The target is a peptidase C39 domain-containing protein from Candidatus Terrybacteria, possibly a single domain of it.

Target sequence: MPILPPRYSQYLDIKDKHWRANACGIVVLKTLFDYWGGRKDSLSALIRDGVRRDAYSARRGGWIHAGLVELARSRGFSARAADYASLSFERAFSALRRDLKKGPLIVSVRKDFRPAAGGHLIVLFAVRGNRIFYNEPASRTRRGIRRSAGQKTFAQGWKQRYIVVRPAKRIPKR

Starting binder sequence: MEELLRRLAEYFDEEEMAFLREALETLERQDRKGTNRYGNGVAEFKRRFEAFVEEEGDKDDFFNAVAELMP

Structure prediction before any mutation:
């Protein structure tokens, strides 16, 4: 049985009313950190550090991918942002699937894959046949975190951007 | 197998059935090769479907349970 990312939720695991509505970027980062067996940072500590690093934009109402990457790197992870918005869905999805083979991904979507909805981040952990499987950090129930969607539905709402977070390889400095 | 697919179609739309059909085909192949980690993937699929029906379960719970059986 493959190990799945832990089921963390903005509404179940954060008490601060403002961050319950807005912390998707931090919840998905903590999900990947704990998936890889890394640090045990609290969500509140990660939120504070993300804000200090300007990773959250109140003006844009969302988490900045580059800031999330910097936060992940500060915790000892290898991380990068991928932006394939200019590619066809098929080409972007092929790239995503290649990265997904190596572990779950933070994926940038329109909320609930509705084309007119605001931006949101989820943890994609599998593609099987024509369905994608993911953790919804905005779920109000622990059961409702583990979700799926048809690939056609995903294509409607995926912004064709994602973030890779993995354990760092030992890098010789000298 | 035809009866199982007919029963599944009572609950799932065409897109969902395409996923379930592919899952069953995959599990059947693994069962023939002896490579399914659960011993009998088709039998596990059936048990999970019966639980979904009996408990009036959530579709996503069922789809995740099926995905767990697949490679």
């Amino acid at each position: 049985m493959p190990i799945l990312p832990p089921r963390y939720s903005q509404y179940l695991d954060i008490k601060d009313k403002h961050w319950r509505a807005n912390a998707c970027g931090i919840v998905v980062l903590k999900t990947l950190f704990d998936y890889w067996g890394g640090r045990k940072d609290s969500l509140s500590a990660l939120i504070r550090d993300g804000v200090r690093r300007d990773a959250y934009s109140a003006r844009r109402g969302g988490w900045i991918h580059a800031g999330l990457v910097e936060l992940a790197r500060s915790r000892g992870f290898s991380a990068r942002a991928a932006d394939y918005a200019s590619l066809s869905f098929e080409r972007a999805f092929s790239a995503l699937r290649r990265d997904l083979k190596k572990g779950p991904l933070i994926v940038s979507v329109r909320k609930d894959f509705r084309p007119a909805a605001g931006g949101h981040l989820i943890v994609l952990f599998a593609v099987r046949g024509n369905r994608i499987f993911y953790n919804e950090p905005a779920s109000r129930t622990r059961r409702g975190i583990r979700r799926s969607a048809g690939q056609k539905t995903f294509a409607q709402g995926w912004k064709q951007r994602y973030i890779v977070v993995r354990p760092a390889k030992r890098i010789p400095k000298r | 197998m035809e009866e199982l697919l007919r029963r599944l179609a009572e609950y799932f739309d065409e897109e969902e059935m395409a996923f379930l059909r592919e899952a069953l085909e995959t599990l059947e192949r693994q069962d023939r090769k002896g490579t399914n980690r659960y011993g009998n993937g088709v039998a596990e699929f059936k048990r999970r479907f019966e639980a979904f029906v009996e408990e009036e379960g959530d579709k996503d719970d069922f789809f995740n349970a099926v995905a767990e059986l697949m490679p």

All structures and binding outcomes described here are computed predictions, not laboratory measurements.

## Variant 1: F63Y/A67V

Both edits lie in binder helix 4, where F63 rests against target R131 and A67 against target F133, two strand residues. Predicted affinity falls sharply, and the starting design remains the incumbent, the best so far. The variant cannot be placed reliably on the target. The tyrosine hydroxyl may be hard to accommodate, or β-branched valine may suit the helix poorly.

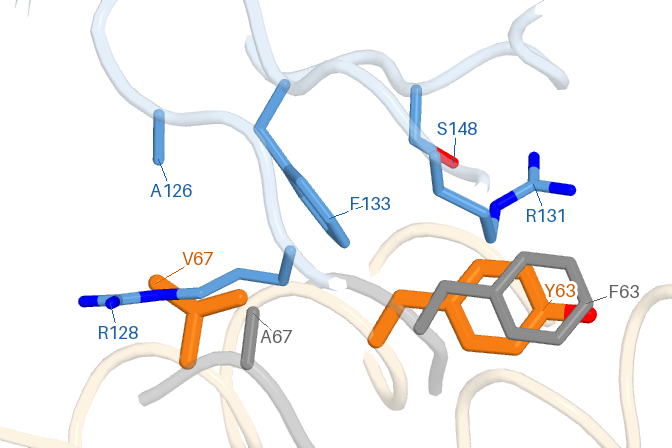
F63Y/A67V near target R128, R131 and F133, with old side chains gray, new ones orange and target residues blue. Dashes in these pictures mark polar contacts in a single prediction; some don't hold up in repeat predictions, and the text doesn't count them.

## Variant 2: F63L/P71V

Leucine replaces the binder ring that meets target R131, and valine replaces the C-terminal proline, whose backbone hydrogen-bonds to target R128. The pair is computed to be strongly unfavorable and is dropped. No dependable binding mode emerges. Leucine keeps hydrophobicity but lacks a flat face to lay against arginine, while losing proline may loosen the terminus.

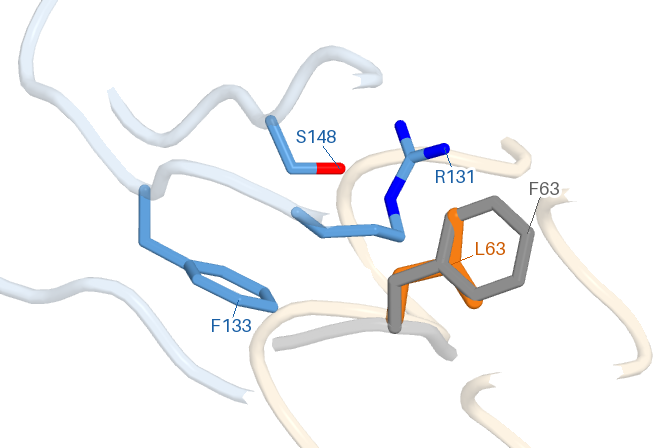
F63L beside target R131, F133 and S148.

## Variant 3: E15K/F63H

In binder helix 2, E15 makes a backbone hydrogen bond to target loop residue N130, and in helix 4, F63 contacts target R131. This variant is predicted to bind far worse than the incumbent, and its position on the target is uncertain. Lysine brings positive charge toward target R131 and K152, and histidine is smaller and more polar than phenylalanine. Either could be responsible.

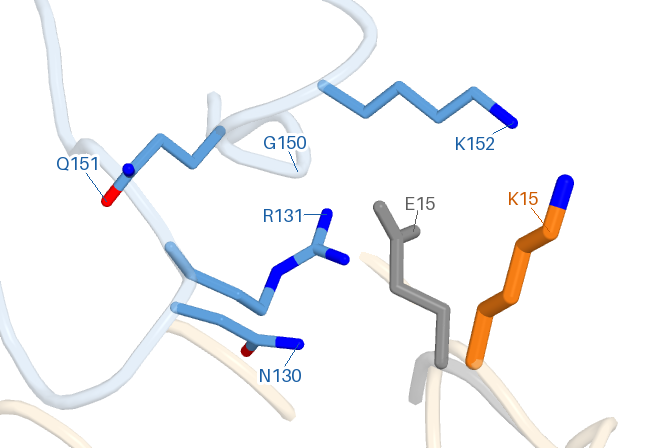
E15K, overlaid on the incumbent's pose, near target N130, R131 and K152.

## Variant 4: A18R/F63Y

Binder A18, in helix 2, only grazes target N130, while F63 lies against target R131. Computed binding goes down, and the incumbent stays. The complex is again poorly defined. Arginine adds bulk and positive charge near a basic surface, but the recurring losses with F63 edits also suggest a preference for phenylalanine there.

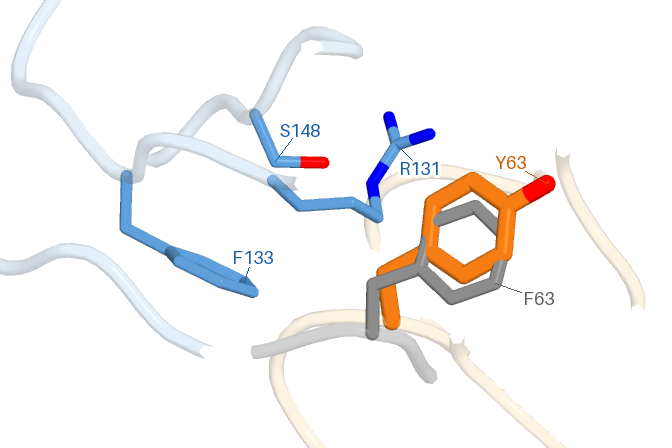
F63Y beside target R131, F133 and S148.

## Variant 5: F19H/D58Y

Binder F19, in helix 2, nestles among target R128, R131 and F133, whereas loop residue D58 has no persistent contact with the target. Predicted affinity falls steeply, so neither edit is kept. The prediction offers no reliable arrangement of the two proteins. Histidine probably fills this aromatic and arginine-lined site less well, and removing an aspartate may also weaken long-range attraction to the basic surface.

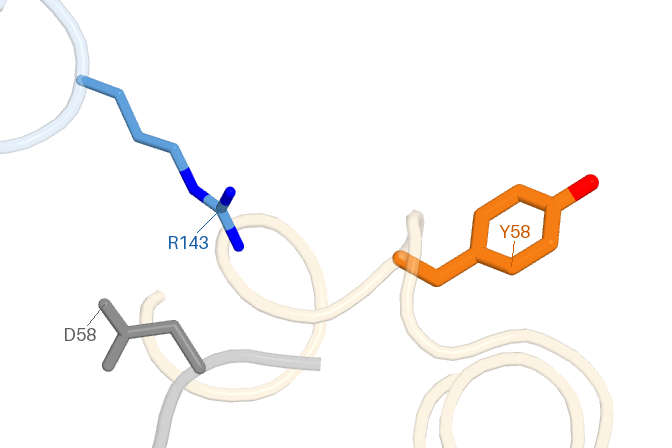
D58Y, overlaid on the incumbent's pose, near target R143.

## Variant 6: E68V/P71A

Binder E68, late in helix 4, leans on target M1, and the backbone of P71 hydrogen-bonds to target R128. The combination is computed to be unfavorable and is discarded. V68 and A71 merely brush those partners, and binder M70 also loses its contact with R128. Valine may be too short to reach M1, and proline's rigidity may have helped hold the tail against the target.

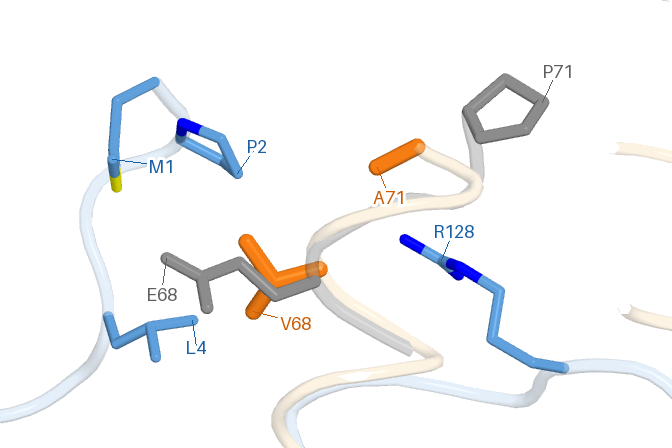
E68V/P71A with target M1, P2, L4 and R128.

## Variant 7: E16D/R37K

Both edits preserve charge: binder E16, in helix 2, lightly contacts target R131, and loop residue R37 rests on target M1. The variant is predicted to bind worse, leaving the incumbent in place.

D16 forms a salt bridge with R131, but K37 hardly reaches M1. Binder E15 trades its bond to target N130 for hydrogen bonds to target K152 and T153, and binder N64 leaves target F133. The new polar contacts apparently fail to offset what is lost in this rearrangement.

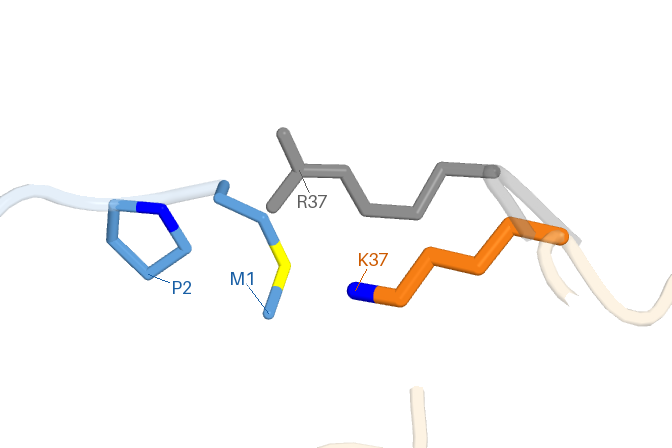
R37K beside target M1 and P2.

## Variant 8: R37D/D58A

These edits alter two binder loop residues: R37, which contacts target M1, and D58, which has no lasting partner. Computed binding drops substantially, and both are set aside. No trustworthy complex is obtained. Like lysine, aspartate lacks the broad guanidinium group that may help R37 cover M1. D58 could also matter indirectly, for example by shaping the loop before helix 4.

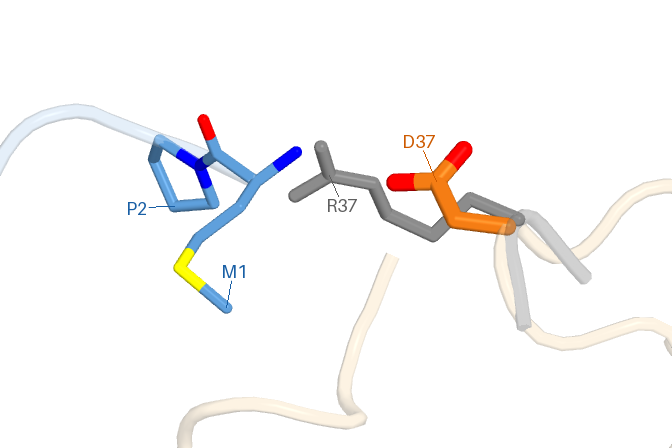
R37D, overlaid on the incumbent's pose, near target M1 and P2.

## Variant 9: F19W/E68D

Tryptophan enlarges the binder ring held by target R128, R131 and F133, and aspartate shortens the binder side chain touching target M1. Predicted affinity falls, and the starting design is retained. The variant's placement is too uncertain to assign contacts. Together with F19H, this suggests a site fitted to phenylalanine, although reduced reach at position 68 could also explain the loss.

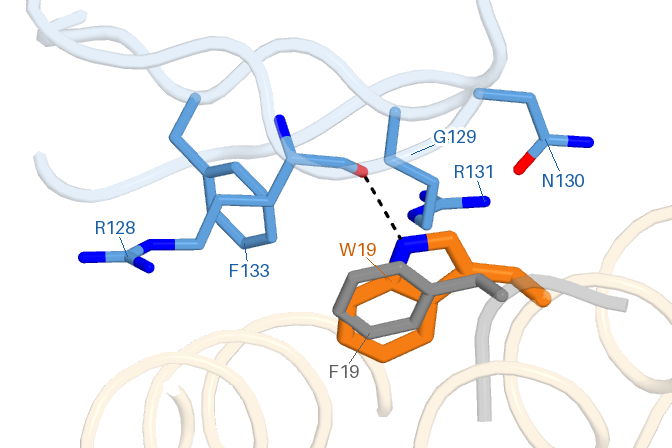
F19W among target R128, R131 and F133.

## Variant 10: E22L/D60N

Binder E22, in helix 2, skims target G129 and N130. D60, in helix 4, lies against target R147, forms a salt bridge with it, and hydrogen-bonds to both the backbone and side chain of target S148. Predicted affinity rises, and this variant becomes the incumbent.

L22 makes only glancing contact with target R128 and G129. N60 gives up the salt bridge and side-chain bond but retains the R147 packing and the S148 backbone bond. Binder N64 leaves target F133 and gains a hydrogen bond to the backbone of target R146. A neutral amide, able to both donate and accept hydrogen bonds, may suit this strand edge, though the gain cannot be assigned to either edit alone.

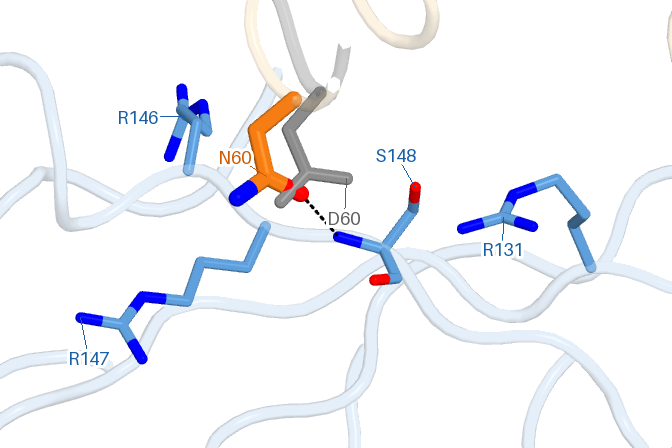
D60N with target R146, R147 and S148.

## Variant 11: A18V/P71L

In the new incumbent, binder A18 sits at the fringe of target N130, and P71 retains its backbone bond to target R128. These edits are predicted to worsen binding and are not carried forward. V18 makes fuller contact with N130, while L71 settles against target P2 in place of the R128 bond. As with P71A, losing that anchor is a plausible cost.

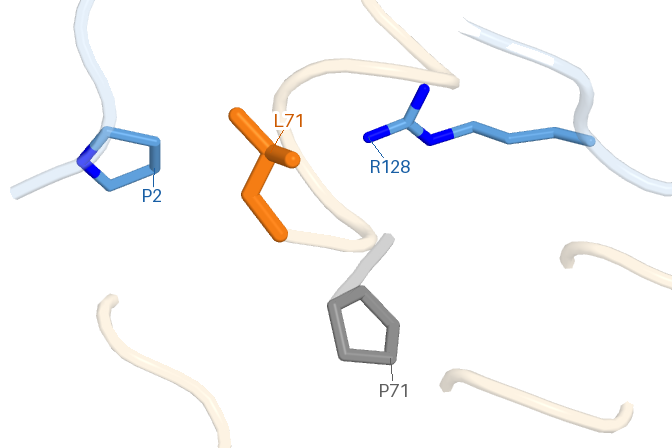
P71L near target P2 and R128.

## Variant 12: E15T/E16F

Binder E15 now contacts target G150 as well as bonding through its backbone to target N130, and E16 just reaches target R131. Computed binding goes down sharply, so the incumbent stands. The variant finds no well-defined position. Removing adjacent glutamates probably weakens electrostatic attraction to the region around target R131 and K152.

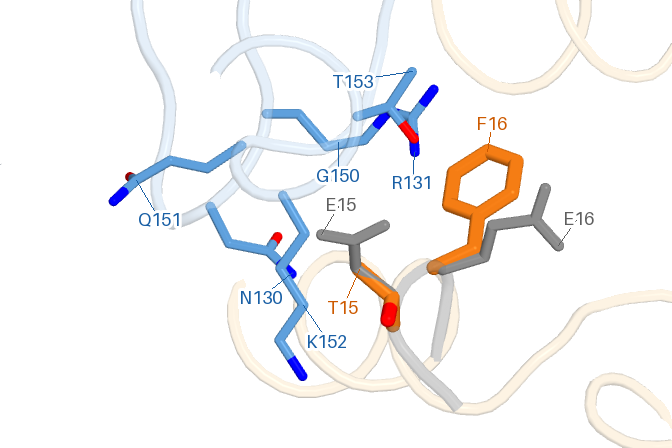
E15T/E16F, overlaid on the incumbent's pose, near target N130, R131, G150 and K152.

## Variant 13: E15L/E16I

The same binder glutamates, E15 at target N130 and G150 and E16 near target R131, become aliphatic residues. The change is computed to be highly unfavorable and is rejected. The binding mode is again unresolved. Hydrophobic side chains seem a poor substitute for acidic ones at this polar, positively charged edge.

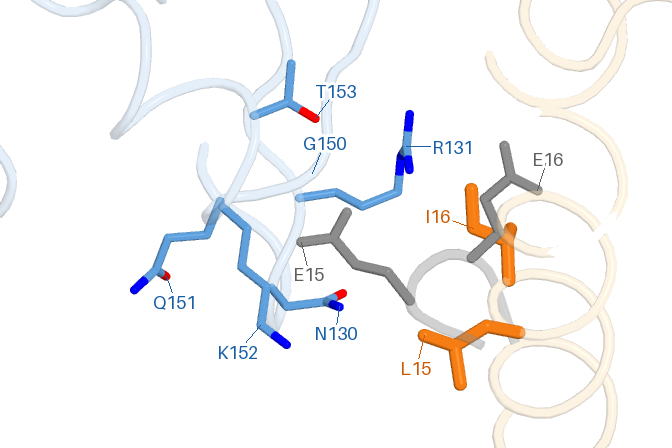
E15L/E16I, overlaid on the incumbent's pose, near target N130, R131, G150 and K152.

## Variant 14: E15R/F63M

Arginine reverses the charge of binder E15, beside target N130 and G150, and methionine replaces the F63 ring against target R131. The variant is predicted to bind much worse, and the incumbent is unchanged. No credible docking results. Repulsion from target K152 and loss of aromatic packing are both plausible, and each agrees with earlier edits at these positions.

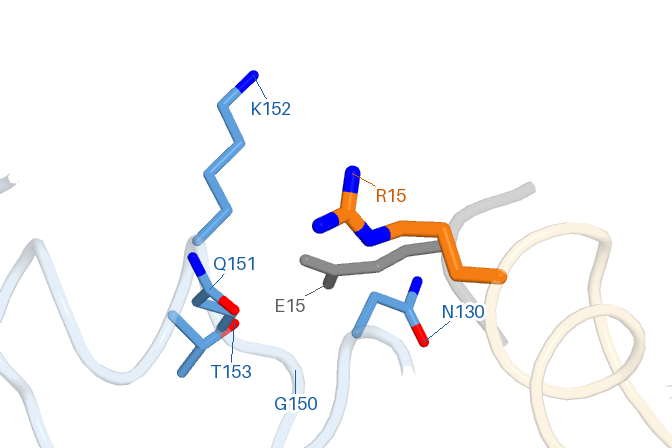
E15R near target N130, G150 and K152.

## Variant 15: R48E/A67F

Binder R48, in helix 3, has no consistent target contact, and A67, in helix 4, touches only target F133. Predicted affinity rises markedly, and both edits enter the incumbent.

F67 spreads across target L4, F125, A126, R128 and F133, while E48 still has no regular partner. The ring probably fills a largely hydrophobic patch that alanine left uncovered and that valine may have been too short to reach. R48E could also help by making the binder more negative, and the two effects are not separated.

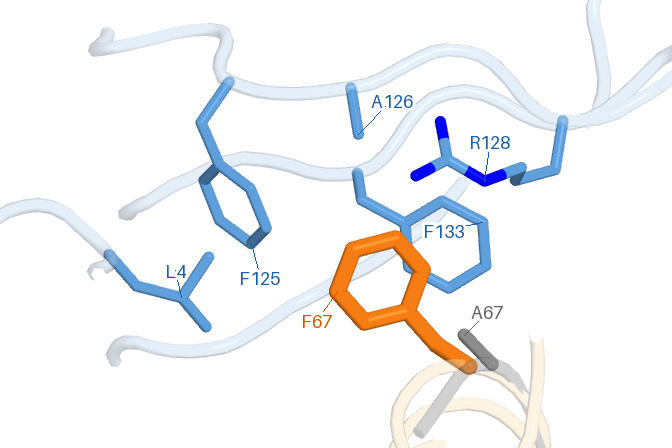
A67F against target L4, F125, A126, R128 and F133.

## Final design and interface preferences

The best design overall is variant 15, which carries E22L/R48E/D60N/A67F. It has a confidently modelled interface and is predicted to bind far better than the starting design.

Final binder sequence: MEELLRRLAEYFDEEEMAFLRLALETLERQDRKGTNRYGNGVAEFKREFEAFVEEEGDKNDFFNAVFELMP

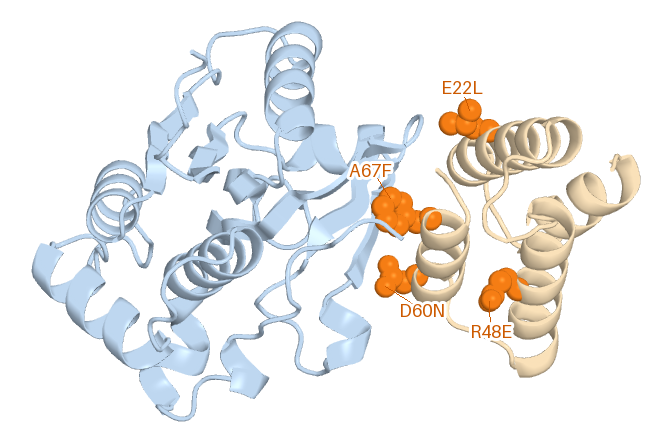
The final complex, with the target pale blue, the binder pale orange and side chains that differ from the start as orange spheres.

Because every variant combines two edits, preferences at single positions remain inferences. The predictions favor an aromatic center built from binder phenylalanines: F19 among target R128, R131 and F133, F63 against R131, and F67 over the patch that includes L4, F125 and F133.

Around that center, they favor binder amides N60 and N64, which hydrogen-bond to the target backbone along R146 to S148, and acidic residues at binder positions 15 and 16, toward target K152 and R131. At the periphery, binder D61 rests on target R143, E68 reaches target M1, and M70 and P71 hold the tail against target R128. Binder L22 and E48 accompany predicted gains without a clear contact role.

The predictions argue against replacing binder F19 or F63, even with other aromatics, and against basic or hydrophobic residues at position 15. Shortening E68 and replacing R37, D58 or P71 also accompany predicted losses. An added salt bridge is not enough by itself: the modelled gains come with broader aromatic packing and hydrogen bonds to the target backbone.